Q: Which surface of the target, an ArsR family transcriptional regulator from a Thermoplasmata archaeon, does this nanobody cover?

Target: MAKISLMGSIDDELELLERHIRMLRTLRENEPMGIIRLSEHLRIPQHKIRYSLRMLEKEGLIKPTPEGAICSPEAEKYIFELDEAIADAIVNLKRIRRMVRDSL

Starting nanobody: QVKLEESGGGLVQAGRSLRLSCAASEHSDFDLPMGWFRQAPGKERESVAVISWDGEYTSYADSVKGRFTISRDNAKKTLYLQMNSLKPEDTAVYYCAADEWDTSEDLSWGQGTQVTVSS

The predicted pose of the binder on its target:
């Protein structure tokens, strides 16, 4: 299996971003949820869920409760703003791809 | 992963107060959400109070709301539970945990600290 090393870090960050989006959507529909329920619902290992809960909490997107994690009010705004940020990233990636094609 | 030690339990009369402490080792990462849990004889372990990594958000079980206060001192890597207006129903072994979002995680729990409230 060959992997372009320059892209490895980006791929890892995209995987993490997707996990966080899936977790936030699942929480919005089913909160509060703990690690086991999130892991079972998303079919993601518990240690990855735990890591992502910590990151989301540090970003202010979720809050802890005795019954599990809940979305903060900021999570809805964050998802909305993320759509625009992704659109911008796509534009940037298209520009970079053209630079590569111009060098062929 | 974080090594935690509970202390401050004891025997007290109903209506009195206790303050529990939970110390992390000095090399532990203490930049995570924390909680207090308790287990009474014959009952399941339950989450009592939780606090965000920076201490700005706290949440409590209904049974202790208004009586208990969770707090943290990140410089000392220590978590606290101030327990006021204690009731016999608060009798339990109390545990602290880091990065535990409910009691669903199979973590290695410490010995805890016994709180016994007499009538």
């Amino acid at each position: 299996m060959a992997k372009i090393s320059l892209m490895g870090s980006i791929d890892d960050e995209l995987e993490l971003l997707e996990r966080h989006i899936r977790m936030l959507r699942t929480l919005r529909e089913n909160e509060p949820m703990g690690i086991i329920r999130l892991s079972e619902h998303l079919r993601i290992p518990q240690h990855k869920i735990r890591y992502s809960l910590r990151m989301l909490e540090k970003e202010g997107l979720i809050k802890p409760t005795p019954e599990g994690a809940i979305c903060s009010p900021e999570a809805e705004k964050y998802i909305f703003e993320l759509d625009e940020a992704i659109a911008d990233a796509i534009v940037n990636l298209k520009r970079i791809r053209r630079m590569v094609r111009d060098s062929l | 992963q974080v090594k935690l030690e509970e202390s401050g339990g004891g025997l007290v009369q109903a209506g009195r107060s206790l303050r529990l402490s939970c110390a992390a080792s000095e090399h532990s990462d203490f930049d995570l959400p924390m909680g207090w849990f308790r287990q009474a004889p014959g009952k399941e372990r339950e989450s009592v109070a939780v606090i965000s990594w920076d201490g700005e958000y706290t949440s409590y079980a209904d049974s202790v709301k208004g009586r208990f206060t969770i707090s943290r001192d990140n410089a000392k890597k220590t978590l606290y539970l101030q327990m006021n207006s204690l009731k016999p129903e608060d009798t339990a072994v109390y545990y602290c945990a880091a990065d535990e979002w409910d009691t669903s995680e199979d973590l290695s729990w410490g010995q805890g600290t016994q709180v016994t409230v007499s009538s």

A: It covers a helical face that includes I35, I36, R50, L53, R54, E57 and K58, along with the neighboring strands and loop from I62 to I70. Numbering runs sequentially along each chain, without an antibody scheme. All structures and binding verdicts here come from computation, not experiment.

Q: Mutations are always in the binder, and each mutant is compared with the parent, the best design so far. What does S52T/S104L do? S52 in CDR2 grazes target E57 and P64, and S104 in CDR3 grazes target I35 and I36.

A: It is predicted to bind much worse, and no reliable pose emerges. Both replacements add bulk at the edge of the contact, so crowding is possible, but their effects can't be separated.

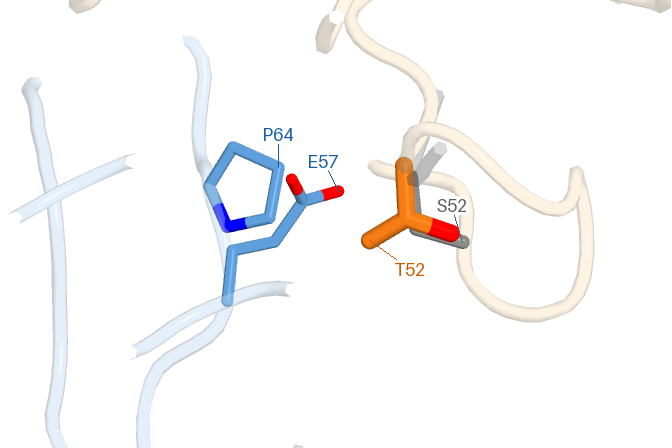
S52T near target E57 and P64, with the old side chain gray, the new one orange and target residues blue. The close-ups each come from a single predicted structure, whose polar contacts are dashed; the description keeps to bonds found in a majority of the models.

Q: And D31E/W101I? D31 in CDR1 forms a salt bridge with target K58. W101 in CDR3 packs against target I35, L53, E57, I62, P64 and A69, and makes a backbone hydrogen bond with G68.

A: That is a large predicted loss, with no dependable placement. Glutamate keeps the charge, whereas isoleucine probably cannot fill the broad, mostly hydrophobic pocket, though neither mutation appears alone.

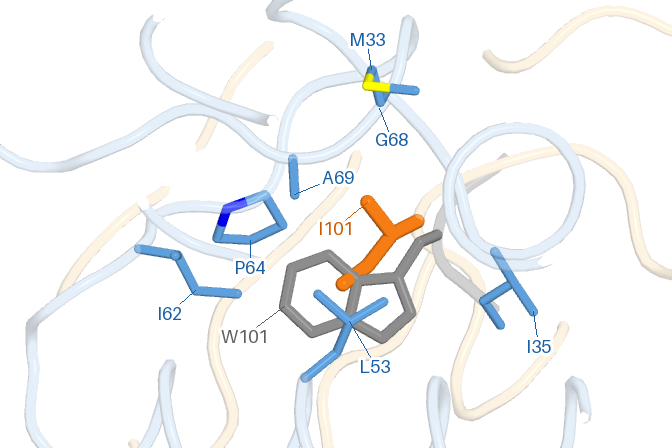
W101I among target I35, L53, I62, P64 and A69.

Q: Y57 in CDR2 lies against target K63 and P64. How does Y57V fare?

A: It underperforms in silico. Valine still touches K63 but no longer reaches P64, which binder S52 now packs against. A short side chain seems a poor substitute for a ring spanning both.

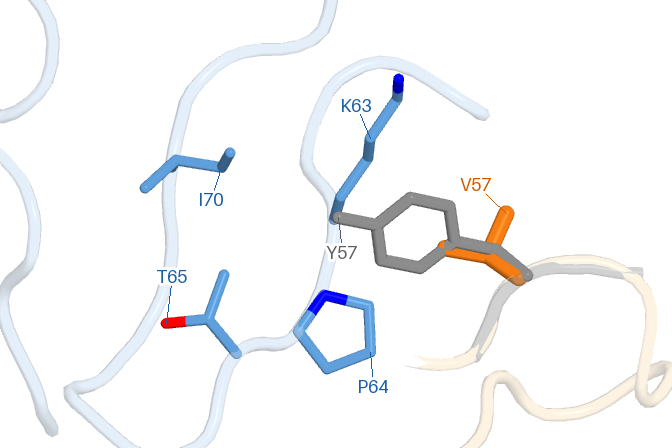
Y57V beside target K63, P64, T65 and I70.

Q: What about Y57H/D99S? Besides that tyrosine, it replaces D99 in CDR3, which packs on target R50 and hydrogen-bonds to it through the backbone.

A: It is predicted to impair binding severely, leaving the pose uncertain. The smaller ring or the loss of an acid beside the arginine could be responsible.

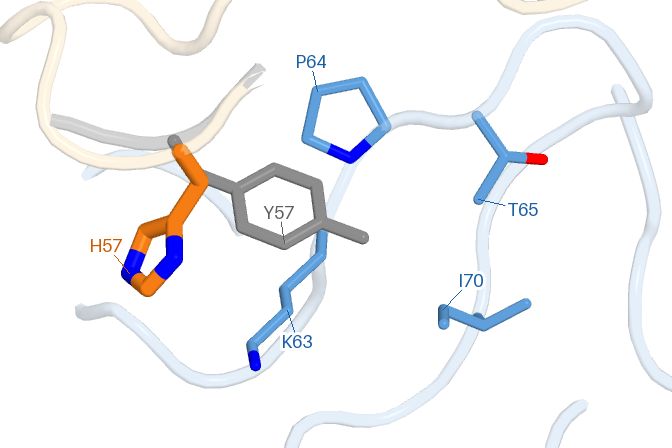
Y57H beside target K63, P64, T65 and I70.

Q: What does S104Y do by itself, where serine just brushes target I35 and I36?

A: The predicted loss is large, and the complex cannot be placed with confidence. This mutation alone is enough, suggesting that the position has little room for bulk despite its hydrophobic neighbors.

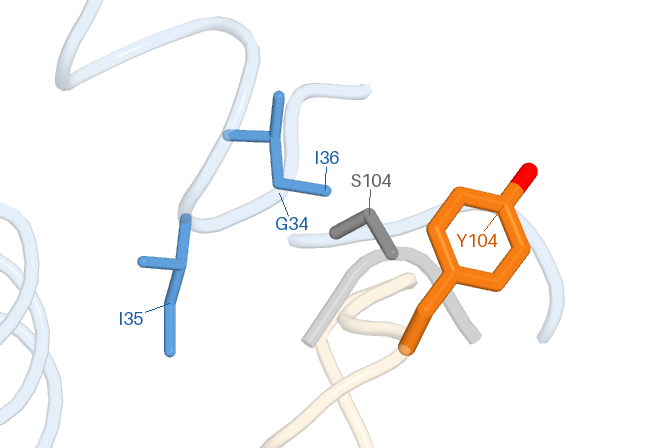
S104Y near target G34, I35 and I36.

Q: How about W53K/D102H? W53 in CDR2 packs on target E57 and K58, with a backbone hydrogen bond to E57. D102 in CDR3 rests on target G34.

A: This mutant underperforms badly in silico and has no trustworthy pose. Lysine might pair with E57, but it also brings positive charge near K58, while histidine may fit poorly at G34. Either could be the cause.

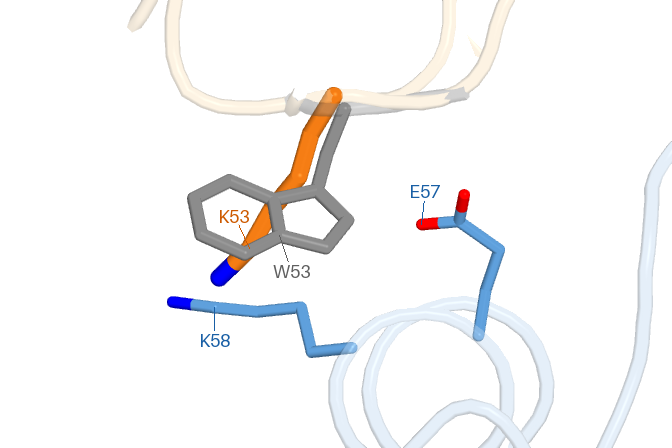
W53K near target E57 and K58, with the mutant overlaid on the parent's pose.

Q: What happens with Y57W, at the tyrosine lying on target K63 and P64?

A: It is predicted to improve binding and becomes the parent. Tryptophan keeps both contacts and adds a hydrogen bond to the P64 backbone. Its broad ring likely suits the proline and the lysine's hydrocarbon stem, and it also offers an NH donor.

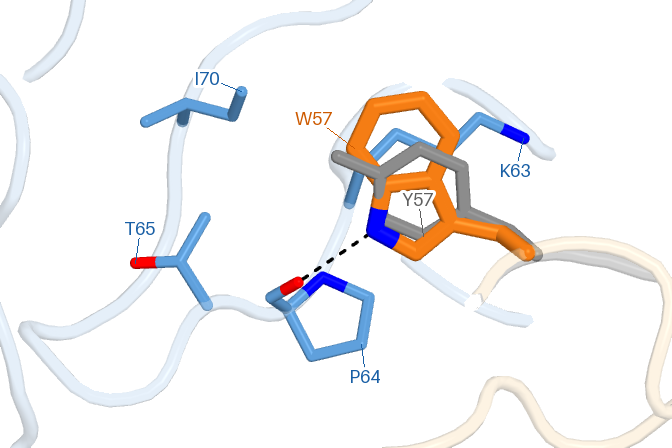
Y57W beside target K63, P64, T65 and I70.

Q: P33 in CDR1 packs against target E57. What comes of P33R?

A: A large predicted loss, with no reliable pose. Although arginine complements glutamate in charge, it may be too big here, and removing proline may loosen the loop.

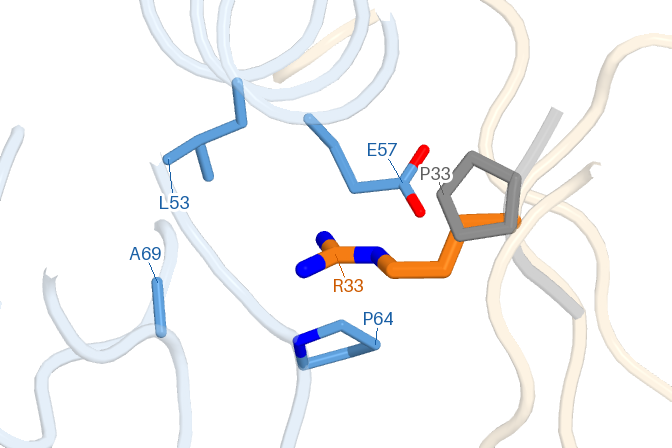
P33R near target L53, E57, P64 and A69, with the mutant overlaid on the parent's pose.

Q: And P33Y/W57Y, replacing that proline along with the tryptophan on target K63 and P64?

A: It is predicted to bind far worse, again without a settled pose. The mutant amounts to the starting design plus P33Y, and the start has a defined interface. That points to position 33 needing something compact or rigid.

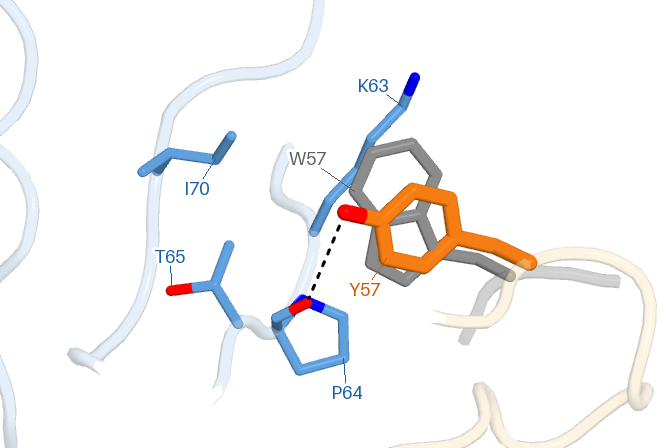
W57Y beside target K63, P64, T65 and I70.

Q: W57 covers target K63 and P64 and bonds to the P64 backbone. What does W57D do?

A: It underperforms in silico. Aspartate forms a salt bridge with K63 but gives up P64, which binder S52 now touches. Binder D102 also loses a hydrogen bond to the target I35 backbone. An exposed charge pair apparently cannot replace the ring.

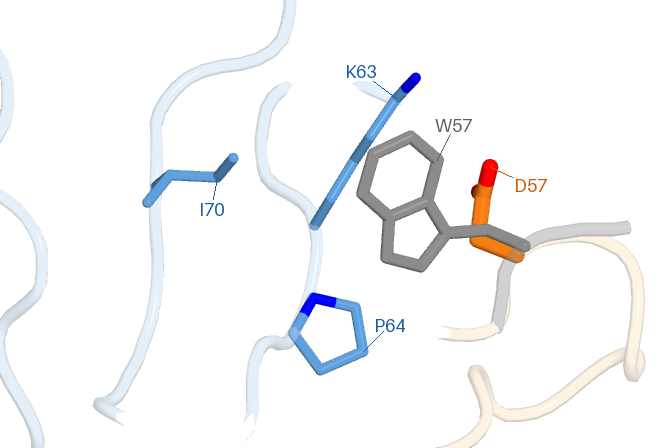
W57D beside target K63, P64 and I70.

Q: What about D102Y/S104Q? In this parent, D102 touches target G34 and bonds to the I35 backbone, while S104 hydrogen-bonds to target R50.

A: It is predicted to impair binding greatly. Y102 packs on I35 without the hydrogen bond, and Q104 finds no stable partner. Binder D29 loses its salt bridge to target R54, and D99 and E100 lose their polar links to target R50. The bulkier pair seems to shift the binder, and new packing on target K63 and P64 does not compensate.

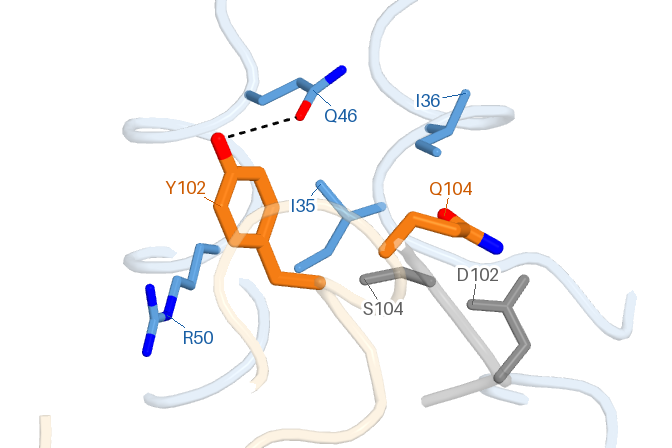
D102Y/S104Q near target I35, I36, Q46 and R50, with the parent overlaid on the mutant's pose.

Q: How does L32Q/L107V do? L32 in CDR1 packs on target R54, and L107 in CDR3 skims target R50.

A: It outperforms the parent in silico and takes its place. Both new residues keep the old contacts. Binder D31 gains a salt bridge with target R54, and D102 a hydrogen bond to the target I36 backbone. Glutamine may suit the charged surroundings better than leucine, but neither mutation can be credited separately.

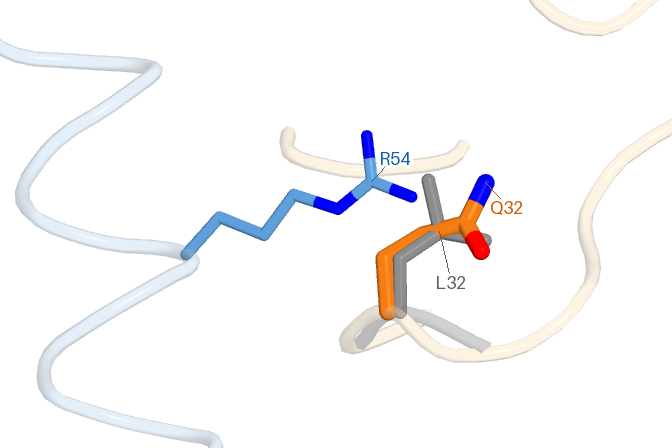
L32Q beside target R54.

Q: And W53H/E100P? W53 lies on target E57 and K58, with a backbone bond to E57. E100 in CDR3 forms a salt bridge with target R50.

A: This is a predicted gain, and both mutations carry forward. H53 keeps those contacts and adds a hydrogen bond to E57. P100 only brushes target T65, so the salt bridge goes, as does the backbone bond from binder D99 to target R50. Histidine's polar ring or a stiffer CDR3 may outweigh those losses.

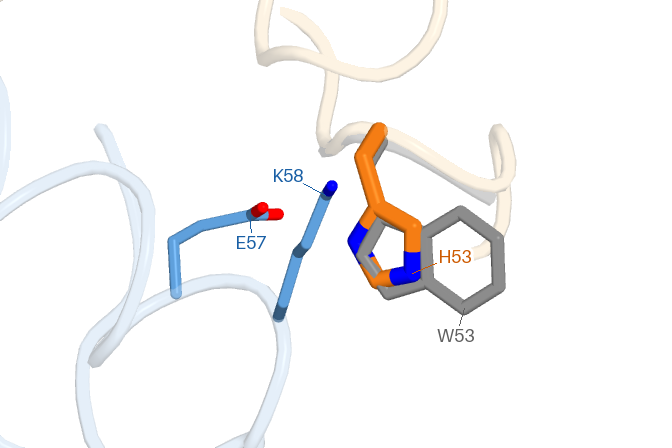
W53H beside target E57 and K58.

Q: What does W101M do, where tryptophan fills the pocket of target I35, L53, E57, I62, P64 and A69?

A: It is predicted to bind worse. Methionine retains L53, I62, P64 and A69 and makes a backbone hydrogen bond with I35, but no longer packs on I35 or E57. Binder D102 trades its G34 contact and I35 bond for a salt bridge with target R50, which D99 stops packing on. The pocket probably needs the full width of the tryptophan.

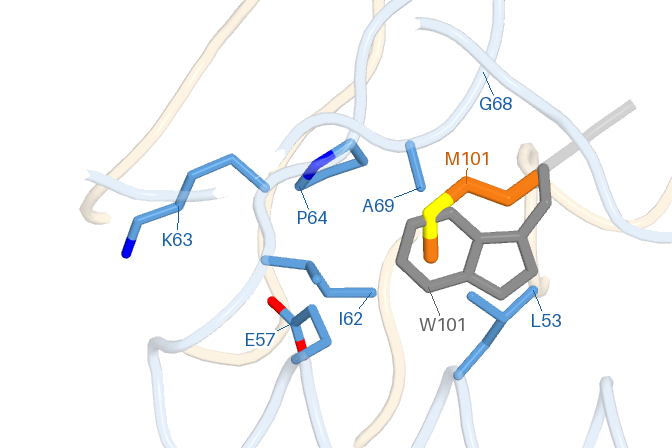
W101M among target L53, E57, I62, P64 and A69.

Q: What about V50L/S59W in CDR2? V50 sits on target P64, T65 and P66, and S59 touches T65.

A: The predicted loss is large. L50 keeps the valine's contacts, while W59 packs on P66 instead of T65. In CDR3, D99 loses its packing on target R50, and D102 its G34 contact and I35 bond. Extra bulk here may lever the other side of the interface out of position.

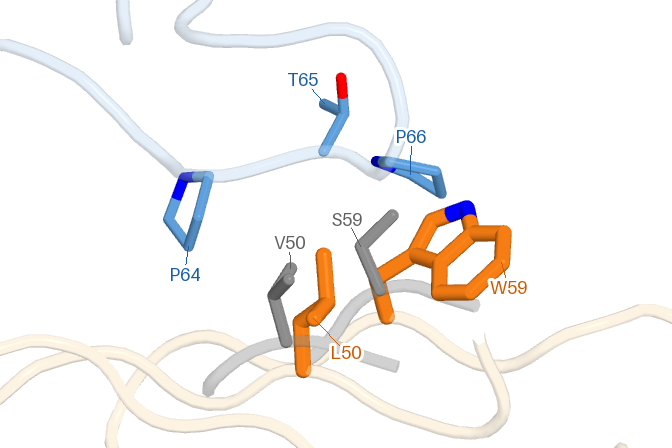
V50L/S59W against target P64, T65 and P66.

Q: How does D99E/P100Q fare, given that D99 packs on target R50 and P100 brushes target T65?

A: It underperforms in silico. E99 adds a backbone bond to target R50 and a salt bridge with R54, Q100 grazes R50, and binder W101 bonds to the target G68 backbone. However, D102 loses its packing on I35 and its bond to I36. That hold, or proline's rigidity, may matter more than the new links.

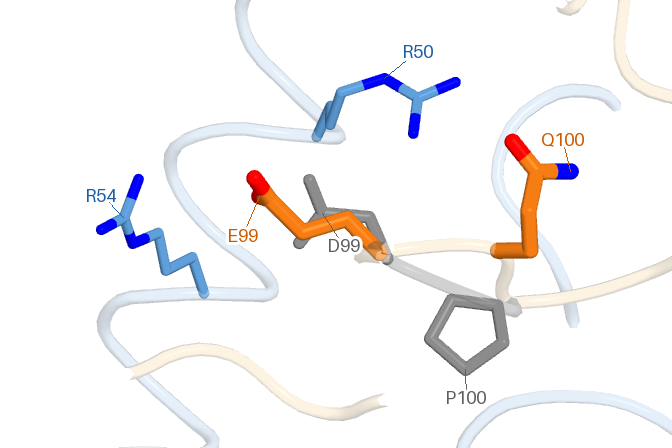
D99E/P100Q near target R50 and R54.

Q: And D29S/V107L? D29 in CDR1 has no lasting target contact in this parent, and V107 skims target R50.

A: Predicted binding is essentially unchanged, so the parent stays. Neither new residue makes a stable contact, although binder W57 now touches target I70. Both positions seem peripheral, which hints that L32Q mattered more than L107V earlier.

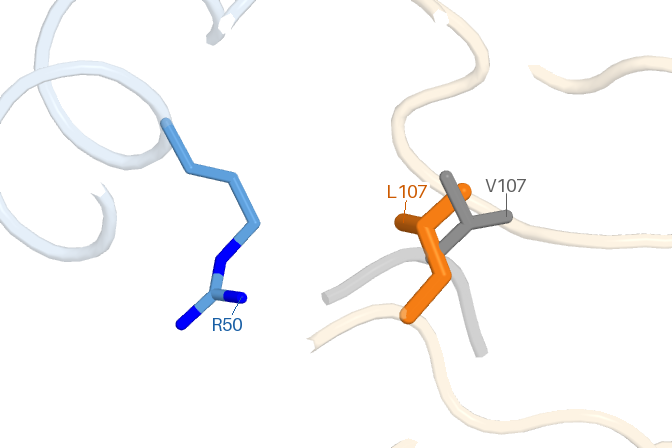
V107L near target R50.

Q: What does V50R do, at the binder valine lying on target P64, T65 and P66?

A: It is predicted to impair binding. The arginine keeps that packing and hydrogen-bonds to the T65 and P66 backbone. Binder P33 gains contact with target P64, and D99 swaps packing on target R50 for a backbone bond. The contacts don't explain the loss, though confining a large charged group could be costly.

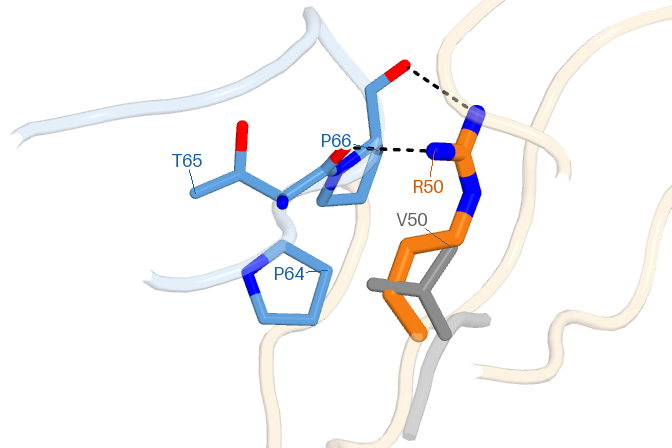
V50R against target P64, T65 and P66.

Q: Which design comes out best overall?

A: The one carrying L32Q/W53H/Y57W/E100P/L107V. It is predicted to bind far better than the start, and its modelled interface is confident.

Final nanobody: QVKLEESGGGLVQAGRSLRLSCAASEHSDFDQPMGWFRQAPGKERESVAVISHDGEWTSYADSVKGRFTISRDNAKKTLYLQMNSLKPEDTAVYYCAADPWDTSEDVSWGQGTQVTVSS

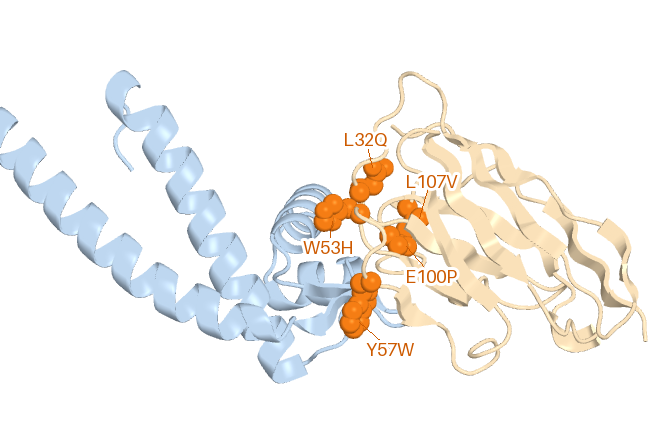
The final complex, with the target pale blue, the binder pale orange and side chains that differ from the start as orange spheres.

Q: What does this target want from a binder?

A: The predictions favor large aromatic side chains at two sites: W101 in the pocket around target I35, L53, I62, P64 and A69, and W57 across target K63 and P64, where it also bonds to the backbone.

Along the charged helix, they favor polar partners. Binder D31 pairs with target K58, Q32 lies on R54, H53 bonds to E57, and D99 and D106 meet R50, with D106 forming a salt bridge. Binder D102 holds the backbone of target I35 and I36. Q32, H53 and P100 all arrive in paired mutations, so their individual value is less certain.

Compact residues are favored at binder P33, V50 and S104, and probably S59. Avoid adding bulk there, shrinking either tryptophan, or accepting a new salt bridge at the expense of packing or of D102's backbone bonds.